The target is a FeoA-like domain-containing protein from Staphylococcaceae, a member of a family associated with ferrous iron transport.

Target sequence: MVHAANAEKGLTYKITSINFENTMLAHRLSALGFTIGSKIKVRQKFFMKGPCTLEMNGQCIGIRHCDACKIMLEQADA

The site spans several strands and their neighbouring loops and helices, mixing charged and hydrophobic side chains. The binder is an antibody Fv.

Starting design: VH: QVQLVQSGAEVKKPGSSVKVSCKASGYTFTKYNINWVRQAPGQGLEWMGEIDPDDGVVYYNEKFKAKATITADKSTSTAYMELSSLRSEDTAVYYCARMRYGGENDKDYWGQGTTVTVSS VL: DIQMTQSPSSLSASVGDRVTITCRASQDIEDFLNWYQQKPGKAPKLLIYYADRLESGVPSRFSGSGSGTDFTFTISSLQPEDIATYFCQQRFLTPYTFGGGTKVEIK

Here is the predicted structure of the unmutated complex.
């Protein structure tokens, strides 16, 4: 199972689900373009439970580890 | 011991260019981004951009994208920032930094700063 | 870009006073907010990360709070060595913008 917190750095993924219990946070991410079907790269830098950095459209966004684990991904063609 | 050591002060004429270096040691260079920060005399801090040394991808602050070129050399563990077409407004201290992302074992490290003075 | 509005721009206080500095973000940045101290001629030094977490080796008189758009940095009892300029920085969304800074002086 691949999610934003365990995805391989630098590969392109497609978001397959977002499982946030907090619906306000889910709407916030949707407004920023993080929706099911969006293509993203993971730029995470941490060894343990640090935030993830996601790249979409040349811009980087920080996501807390607990939220990153809830963004499910599948590897996509570049 | 993690250390970022920057190249020395530069005095330049308008229209010339300068390349500032930032030599990293004490850690795996490709695992952490290098950020560049500018501070004009008597002014605040401005984030200029960052480079991922693993693949060379750079995220620029658009304000500086035409002025600055950020690169890294994995073989020497050195990041560079080249400033082109220098003007007096480019007079500033330029810092490189490995900035903390908030992970448990992460830390913030800064170079000593490089003063670039542009005068006619 | 996310604008960081820091206030006040300067302040004077006596040794032992409680000092409060605020930052407001133009967009919700969750808790991706750092506080830096900078003394003249030196590189900035990280004091607080993730809005309220104290960096190792930083005295406990420094603290931070807030989330979303409104953040507060506090020095519980100002010391002479705390004379510096303080900056907030958001690290939620590139470009990672700084606040304008707060110069703290002793009366």
């Amino acid at each position: 199972m691949v999610h934003a917190a365990n995805a391989e750095k630098g590969l392109t993924y497609k978001i397959t689900s977002i499982n946030f219990e907090n619906t306000m946070l889910a709407h916030r991410l949707s407004a920023l373009g993080f929706t099911i079907g969006s293509k993203i790269k993971v730029r995470q830098k941490f060894f343990m439970k640090g935030p993830c950095t996601l790249e979409m459209n040349g811009q980087c966004i920080g996501i807390r580890h607990c939220d990153a684990c809830k963004i499910m991904l599948e590897q996509a063609d570049a | 011991q993690v250390q970022l050591v920057q190249s020395g002060a530069e005095v330049k004429k308008p229209g010339s260019s300068v390349k500032v270096s930032c030599k990293a040691s004490g850690y795996t260079f490709t695992k952490y981004n290098i950020n560049w920060v500018r501070q004009a005399p008597g002014q605040g801090l401005e984030w200029m951009g960052e480079i991922d040394p693993d693949d060379g991808v750079v995220y620029y602050n658009e304000k500086f994208k035409a002025k600055a070129t950020i690169t890294a050399d994995k073989s020497t563990s050195t990041a560079y920032m080249e400033l082109s077409s220098l003007r007096s407004e480019d007079t500033a201290v330029y810092y490189c930094a490995r900035m903390r992302y908030g992970g448990e074992n992460d830390k913030d490290y800064w170079g000593q700063g490089t003063t670039v003075t542009v005068s006619s | 870009d996310i604008q960081m509005t820091q206030s006040p721009s300067s302040l004077s206080a006596s040794v032992g006073d409680r000092v409060t500095i605020t930052c407001r973000a133009s967009q919700d940045i969750e808790d991706f907010l750092n506080w830096y101290q900078q003394k003249p001629g030196k590189a900035p030094k990280l004091l607080i990360y993730y809005a309220d977490r104290l960096e190792s080796g930083v005295p406990s008189r420094f603290s931070g709070s807030g989330s979303g758009t409104d953040f507060t940095f506090t020095i519980s009892s100002l010391q002479p060595e705390d004379i510096a300029t303080y900056f907030c920085q958001q690290r939620f969304l590139t470009p990672y913008t700084f606040g304008g800074g707060t110069k703290v002086e002793i009366k």

All structures and binding effects described here are computed, and none is measured. Binder residues carry H: for the heavy chain or L: for the light chain, while target residues have no prefix. Numbering runs sequentially along each chain rather than following an antibody scheme. Each variant is made from and compared with the current lead, initially the starting design.

May I ask whether L:p.Phe92Val is bad news for predicted binding?

Prediction: Yes, very bad news. In CDR-L3, L:Phe92 rests against Arg28 and Ile61 and forms a backbone hydrogen bond with Gly62. With valine, the binder cannot be placed reliably on the target. The short, branched side chain probably fails to cover the surface that the ring reaches.

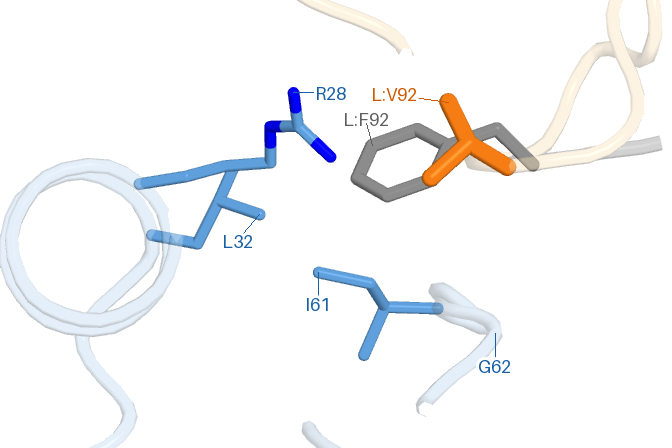
L:p.Phe92Val, with the old side chain gray, the new one orange, and target residues Arg28, Leu32, Ile61 and Gly62 blue. Only one of the repeated predictions is pictured each time, with dashes for its possible hydrogen bonds; the text counts only contacts that most of the models share.

Does L:p.Leu93Tyr outperform the current lead in predicted binding?

Prediction: No, it falls far short. L:Leu93, also in CDR-L3, lies against Gln59 and Ile61. Tyrosine leaves the arrangement of the complex uncertain, suggesting that this spot accommodates a compact aliphatic group better than a long ring with a polar tip.

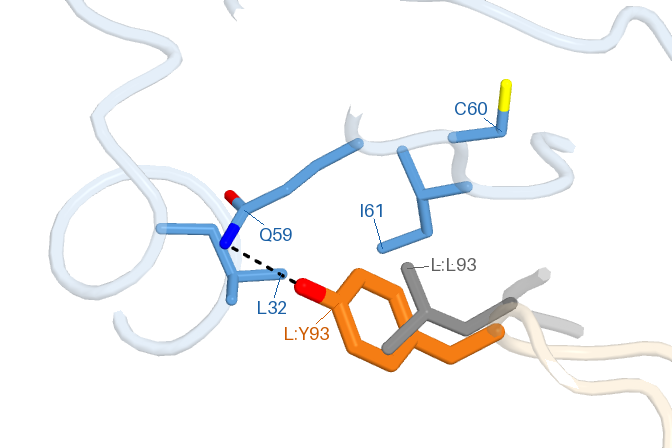
L:p.Leu93Tyr beside Leu32, Gln59, Cys60 and Ile61.

Would you tell me whether H:p.Asn33Asp/H:p.Asp54Glu is expected to bind more tightly or more loosely than the current lead?

Prediction: Neither; it is expected to bind about as well. H:Asn33 in CDR-H1 has no stable partner, and H:Asp54 in CDR-H2 only grazes Lys9. Their replacements form salt bridges with Arg43 and Lys9, respectively. H:Glu50 also gains a bridge to Arg43, but H:Asp52 and H:Asp55 lose theirs. The acids appear to trade places around one arginine, and the pair is not kept.

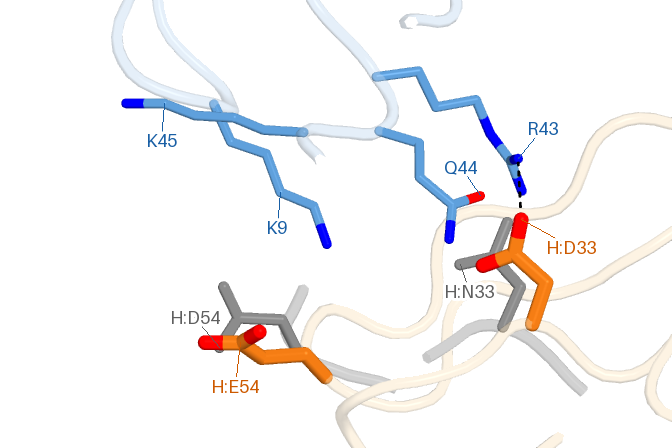
H:p.Asn33Asp/H:p.Asp54Glu with Lys9, Arg43, Gln44 and Lys45.

Is it fair to say that H:p.Tyr59Ala outperforms the current lead?

Prediction: Yes, and it becomes the current lead. In CDR-H2, H:Tyr59 hydrogen-bonds to Arg43 and Glu55 and leans on Glu55 and Cys60, whereas alanine just brushes Gly58 and Cys60. Elsewhere, H:Asp55 gains a salt bridge to Lys41, H:Asp52 settles against Arg43, and L:Glu30 against Arg64. Removing the ring may let its neighbours sit better, outweighing its own contacts.

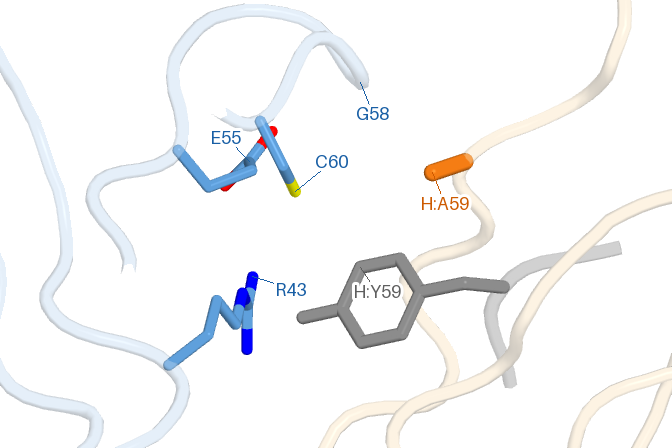
H:p.Tyr59Ala among Arg43, Glu55, Gly58 and Cys60.

Does L:p.Phe32Ser weaken predicted binding?

Prediction: Yes, severely. L:Phe32 in CDR-L1 covers Pro51, Gly62, Ile63 and Arg64. No dependable binding mode emerges with serine, which is presumably too small and polar to replace that broad nonpolar contact.

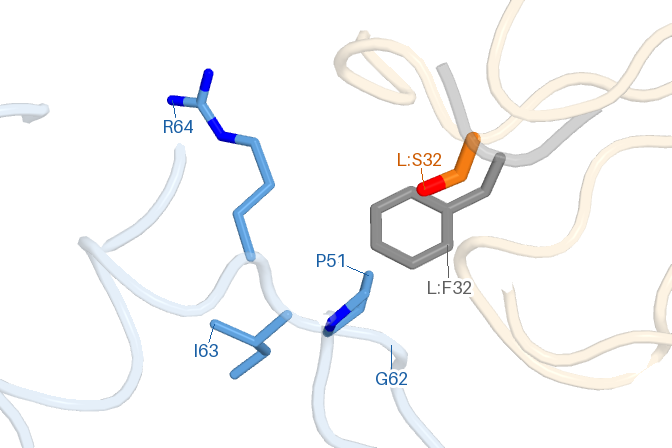
L:p.Phe32Ser with Pro51, Gly62, Ile63 and Arg64.

Is L:p.Tyr96Asp bad news for modelled binding?

Prediction: Yes, the variant fares far worse and has no trustworthy placement. L:Tyr96 in CDR-L3 only skims Thr53 and Cys60, so its direct contacts do not explain the loss. The ring may support the loop, or a charge may be costly to bury here.

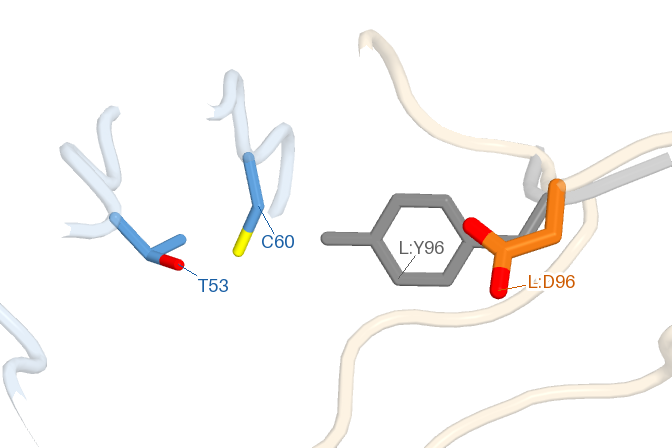
L:p.Tyr96Asp near Thr53 and Cys60.

Does H:p.Asp55Ala/L:p.Thr94Leu outperform the current lead?

Prediction: No, it underperforms badly. H:Asp55 in CDR-H2 pairs with Lys41 and Arg43, while L:Thr94 in CDR-L3 hydrogen-bonds to Gln59 and Cys60 through both backbone and side chain. The variant gives up a charge and a hydroxyl, and its position on the target is unresolved. Either change, or both, could be responsible.

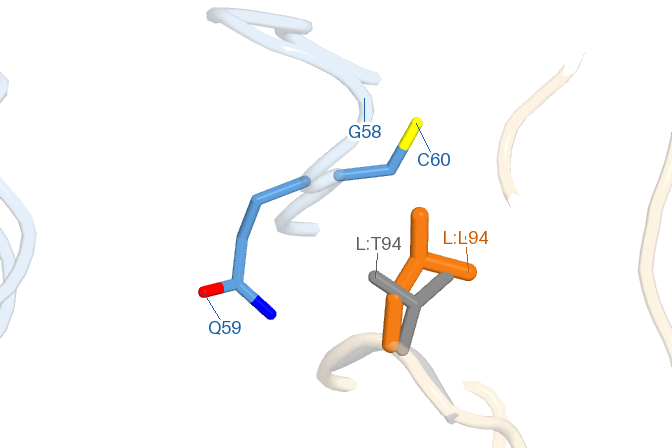
L:p.Thr94Leu near Gly58, Gln59 and Cys60, with the variant overlaid on the earlier design's pose.

Could you say whether H:p.Asp52Val is expected to bind more tightly or more loosely than the current lead?

Prediction: Far more loosely, as modelled. H:Asp52 in CDR-H2 forms salt bridges with Lys9 and Arg43 and lies against the latter. Valine yields no convincing complex, plausibly because it puts a nonpolar group where two positive charges had a partner.

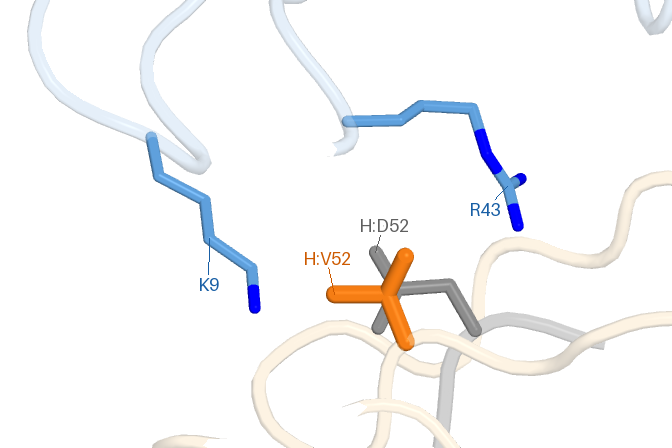
H:p.Asp52Val with Lys9 and Arg43.

Is it accurate to say that H:p.Asp106Trp outperforms the current lead?

Prediction: No, performance is on par, and the change is not kept. H:Asp106 in CDR-H3 now makes only glancing contact with Phe46, and tryptophan does no more with Gln44 and Lys45. A large hydrophobic group seems to add little unless it sits firmly against something.

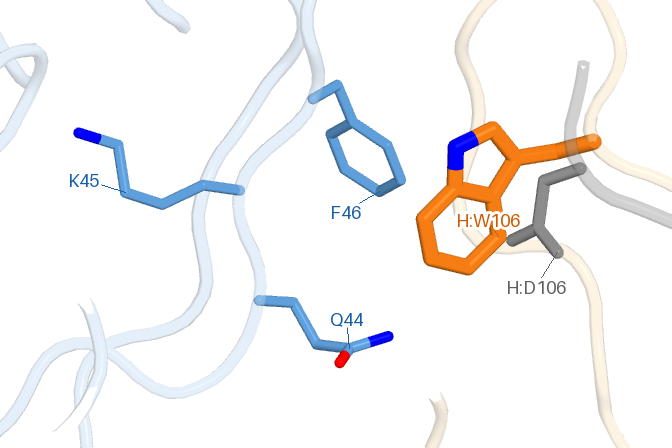
H:p.Asp106Trp near Gln44, Lys45 and Phe46.

Does H:p.Asn33Tyr weaken predicted binding?

Prediction: Yes, greatly. In the current lead, H:Asn33 lightly touches Gln44, and with tyrosine the binder has no well-defined position. Since aspartate is tolerated here in the earlier paired variant, crowding by the larger ring is a reasonable guess.

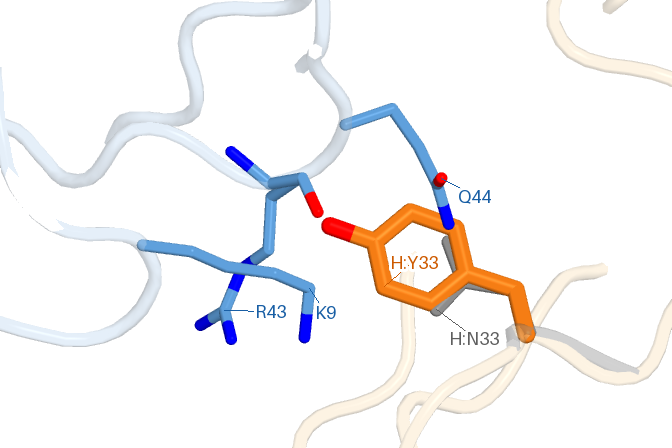
H:p.Asn33Tyr near Lys9, Arg43 and Gln44, with the variant overlaid on the earlier design's pose.

May I ask whether H:p.Tyr101Val/H:p.Gly102Arg is bad news for predicted binding?

Prediction: Yes, it is bad news. In CDR-H3, H:Tyr101 contacts Gln44 and Phe46, but valine retains only Gln44. H:Gly102 grazes Phe46, and arginine, despite its length, merely skims Phe46, Phe47 and Pro51. Lost aromatic contact or lost glycine flexibility might matter, but this variant cannot separate them.

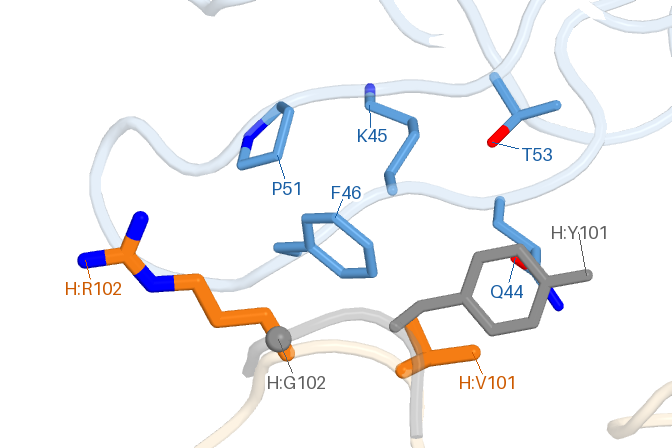
H:p.Tyr101Val/H:p.Gly102Arg with Gln44, Lys45, Phe46 and Pro51.

Does H:p.Lys31Phe/L:p.Glu30Tyr outperform the current lead?

Prediction: No, it does far worse. H:Lys31 in CDR-H1 hardly reaches Lys9, while L:Glu30 in CDR-L1 lies against Arg64, close to the similarly charged Asp67. Removing like charges might seem helpful, yet the variant finds no reliable fit. One or both rings may be too bulky.

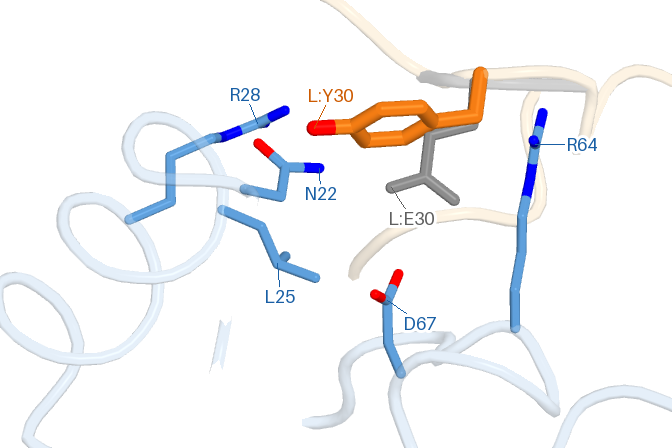
L:p.Glu30Tyr near Leu25, Arg28, Arg64 and Asp67, with the variant overlaid on the earlier design's pose.

Would you tell me whether L:p.Asp28Glu/L:p.Phe92Tyr is expected to bind more tightly or more loosely than the current lead?

Prediction: It is expected to bind more loosely. In CDR-L1, the backbone hydrogen bond from L:Asp28 to Arg28 gives way to simple packing by glutamate. L:Tyr92 keeps the Ile61 and Gly62 contacts but hydrogen-bonds to Arg28 instead of resting on it, and L:Gln27 loses its own bond to Arg28. Together, two conservative changes appear to unsettle the contacts around this arginine.

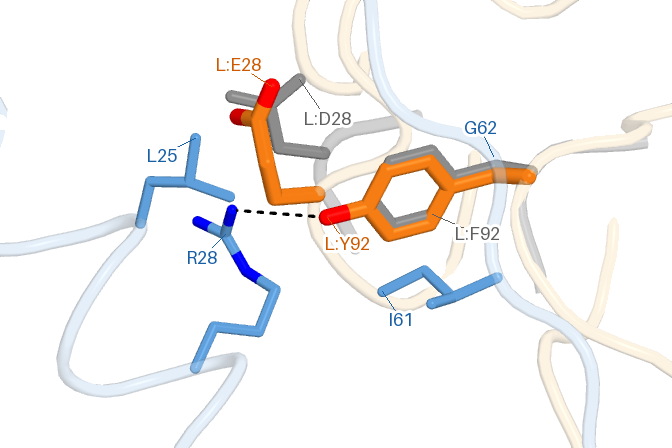
L:p.Asp28Glu/L:p.Phe92Tyr with Leu25, Arg28, Ile61 and Gly62.

Is it fair to say that L:p.Glu30Gln/L:p.Asp31Glu outperforms the current lead?

Prediction: Yes, and both CDR-L1 changes are carried forward. L:Gln30 stays against Arg64, adds a hydrogen bond to it, and no longer puts a negative charge beside Asp67. L:Glu31 preserves the salt bridge that aspartate makes with Arg64. Elsewhere, L:Phe32 exchanges Arg64 for Phe46, L:Tyr50 reaches Phe47, and Lys9 swaps its bridge to H:Asp52 for a hydrogen bond with the H:Lys31 backbone. Relief of repulsion is plausible, though neither change is tested alone.

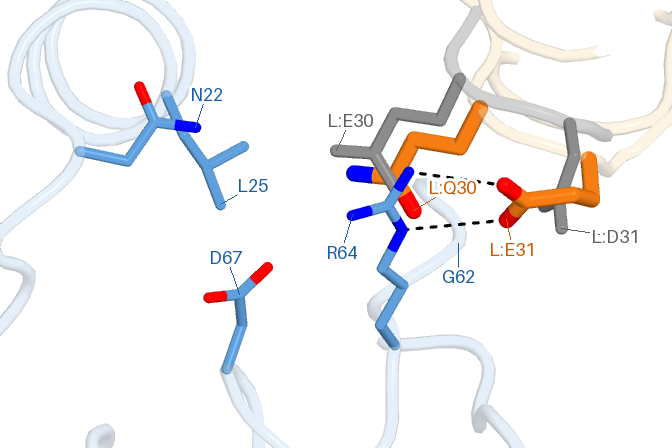
L:p.Glu30Gln/L:p.Asp31Glu with Leu25, Gly62, Arg64 and Asp67.

Does L:p.Phe32Tyr weaken predicted binding?

Prediction: Yes, sharply. L:Phe32 now nestles among Phe46, Pro51, Gly62 and Ile63, and one added hydroxyl leaves the complex poorly defined. Taken with the serine result, this suggests a snug site that needs a ring but cannot accommodate a polar tip.

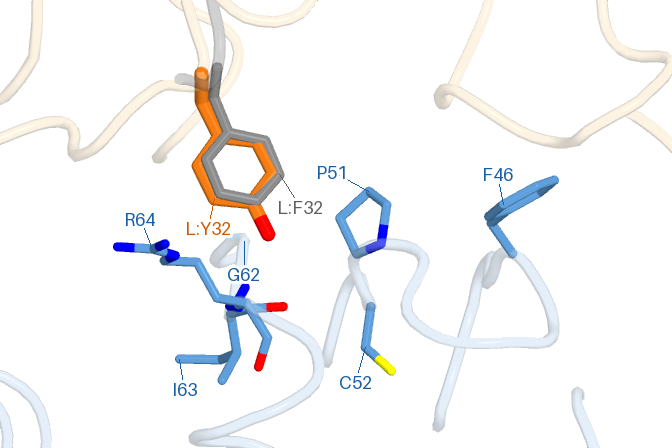
L:p.Phe32Tyr among Phe46, Pro51, Gly62 and Ile63.

Is H:p.Tyr101Asn bad news for modelled binding?

Prediction: No, it is good news, and the variant becomes the current lead. By this stage H:Tyr101 rests only on Gln44. Asparagine instead contacts Lys9 and hydrogen-bonds to the backbone of Lys45, although H:Lys31 loses its bond to Lys9. A small amide probably suits this stretch of backbone, offering a hydrogen bond that the earlier valine side chain cannot.

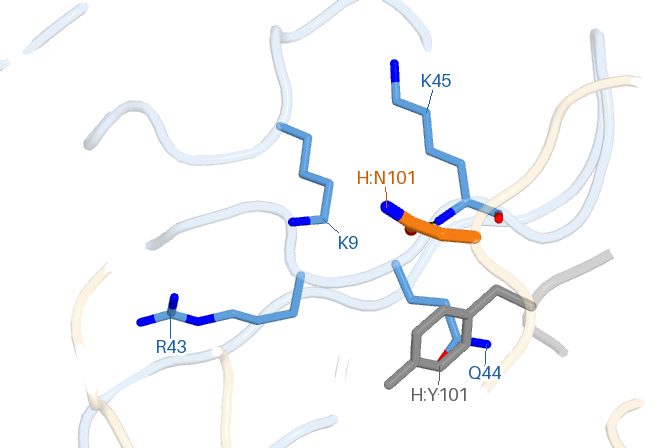
H:p.Tyr101Asn near Lys9, Arg43, Gln44 and Lys45, with the old binder overlaid on the new pose.

Does H:p.Asp55Leu outperform the current lead in predicted binding?

Prediction: No, it trails by a wide margin. The salt bridges from H:Asp55 to Lys41 and Arg43 disappear, and leucine only brushes Gly10. A hydrogen bond regained between L:Gln30 and Arg64 does not compensate. The charge seems important, consistent with the paired variant that puts alanine here.

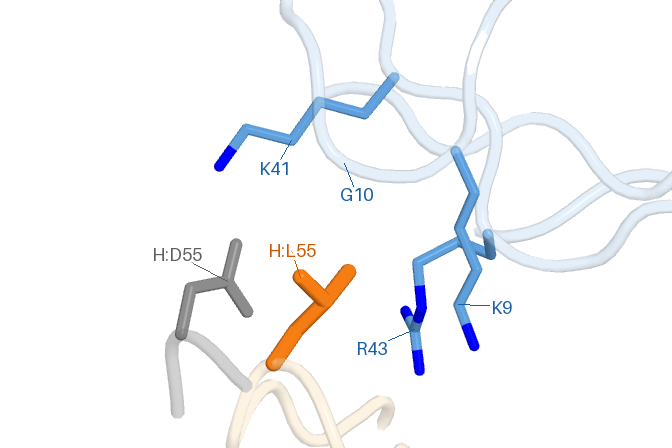
H:p.Asp55Leu with Lys9, Gly10, Lys41 and Arg43.

Could you say whether L:p.Tyr50His is expected to bind more tightly or more loosely than the current lead?

Prediction: More loosely, as modelled. Both tyrosine and histidine at this CDR-L2 position lie against Phe47 and Pro51, and L:Gln30 again picks up its hydrogen bond to Arg64, so the contacts do not account for the decline. The smaller, more polar ring may cover this hydrophobic patch less well.

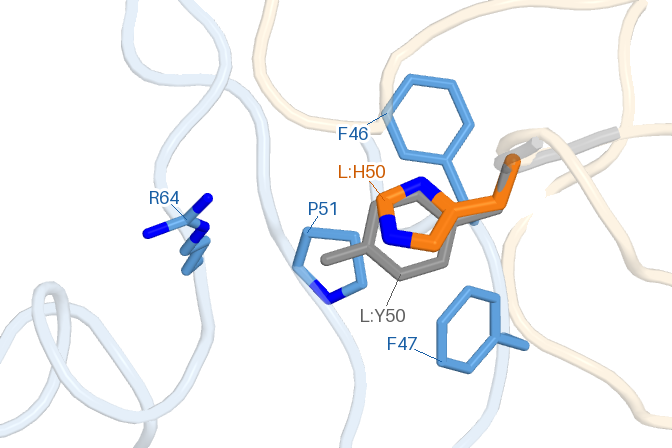
L:p.Tyr50His beside Phe46, Phe47, Pro51 and Arg64.

The best design overall carries H:p.Tyr59Ala/H:p.Tyr101Asn/L:p.Glu30Gln/L:p.Asp31Glu. It is predicted to be far better than the starting design, and its interface is modelled with confidence.

Final design: VH: QVQLVQSGAEVKKPGSSVKVSCKASGYTFTKYNINWVRQAPGQGLEWMGEIDPDDGVVAYNEKFKAKATITADKSTSTAYMELSSLRSEDTAVYYCARMRNGGENDKDYWGQGTTVTVSS VL: DIQMTQSPSSLSASVGDRVTITCRASQDIQEFLNWYQQKPGKAPKLLIYYADRLESGVPSRFSGSGSGTDFTFTISSLQPEDIATYFCQQRFLTPYTFGGGTKVEIK

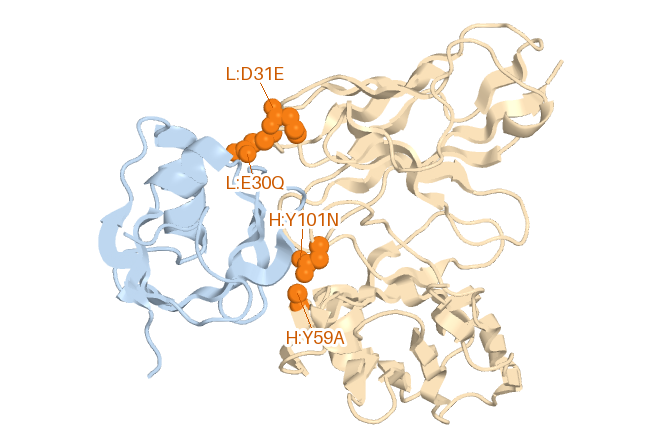
The whole final complex, with the target pale blue, the binder pale orange, and side chains that differ from the start as orange spheres.

What does this target want from a binder?

The predictions favor close nonpolar contact from the light chain: L:Phe32 against Phe46, Pro51, Gly62 and Ile63; L:Tyr50 against Phe47 and Pro51; L:Phe92 against Arg28 and Ile61; and L:Leu93 against Leu32 and Ile61. Backbone hydrogen bonds from L:Phe92 and L:Thr94 join CDR-L3 to the target strand at Gly62 and Cys60. On the heavy chain, they favor aspartates at H:52 and H:55 facing the basic patch of Lys41 and Arg43, a small residue at H:59, and a short amide at H:101 for the Lys45 backbone. Near Arg64 and Asp67, they prefer neutral L:Gln30 together with acidic L:Glu31.

They disfavor replacing those heavy-chain aspartates with nonpolar groups, shrinking L:Phe32 or L:Phe92, adding a hydroxyl to L:Phe32, putting histidine at L:50, and introducing tyrosine at H:33 or L:93. They also favor keeping L:Tyr96 over an acid, even though it makes little contact with the target.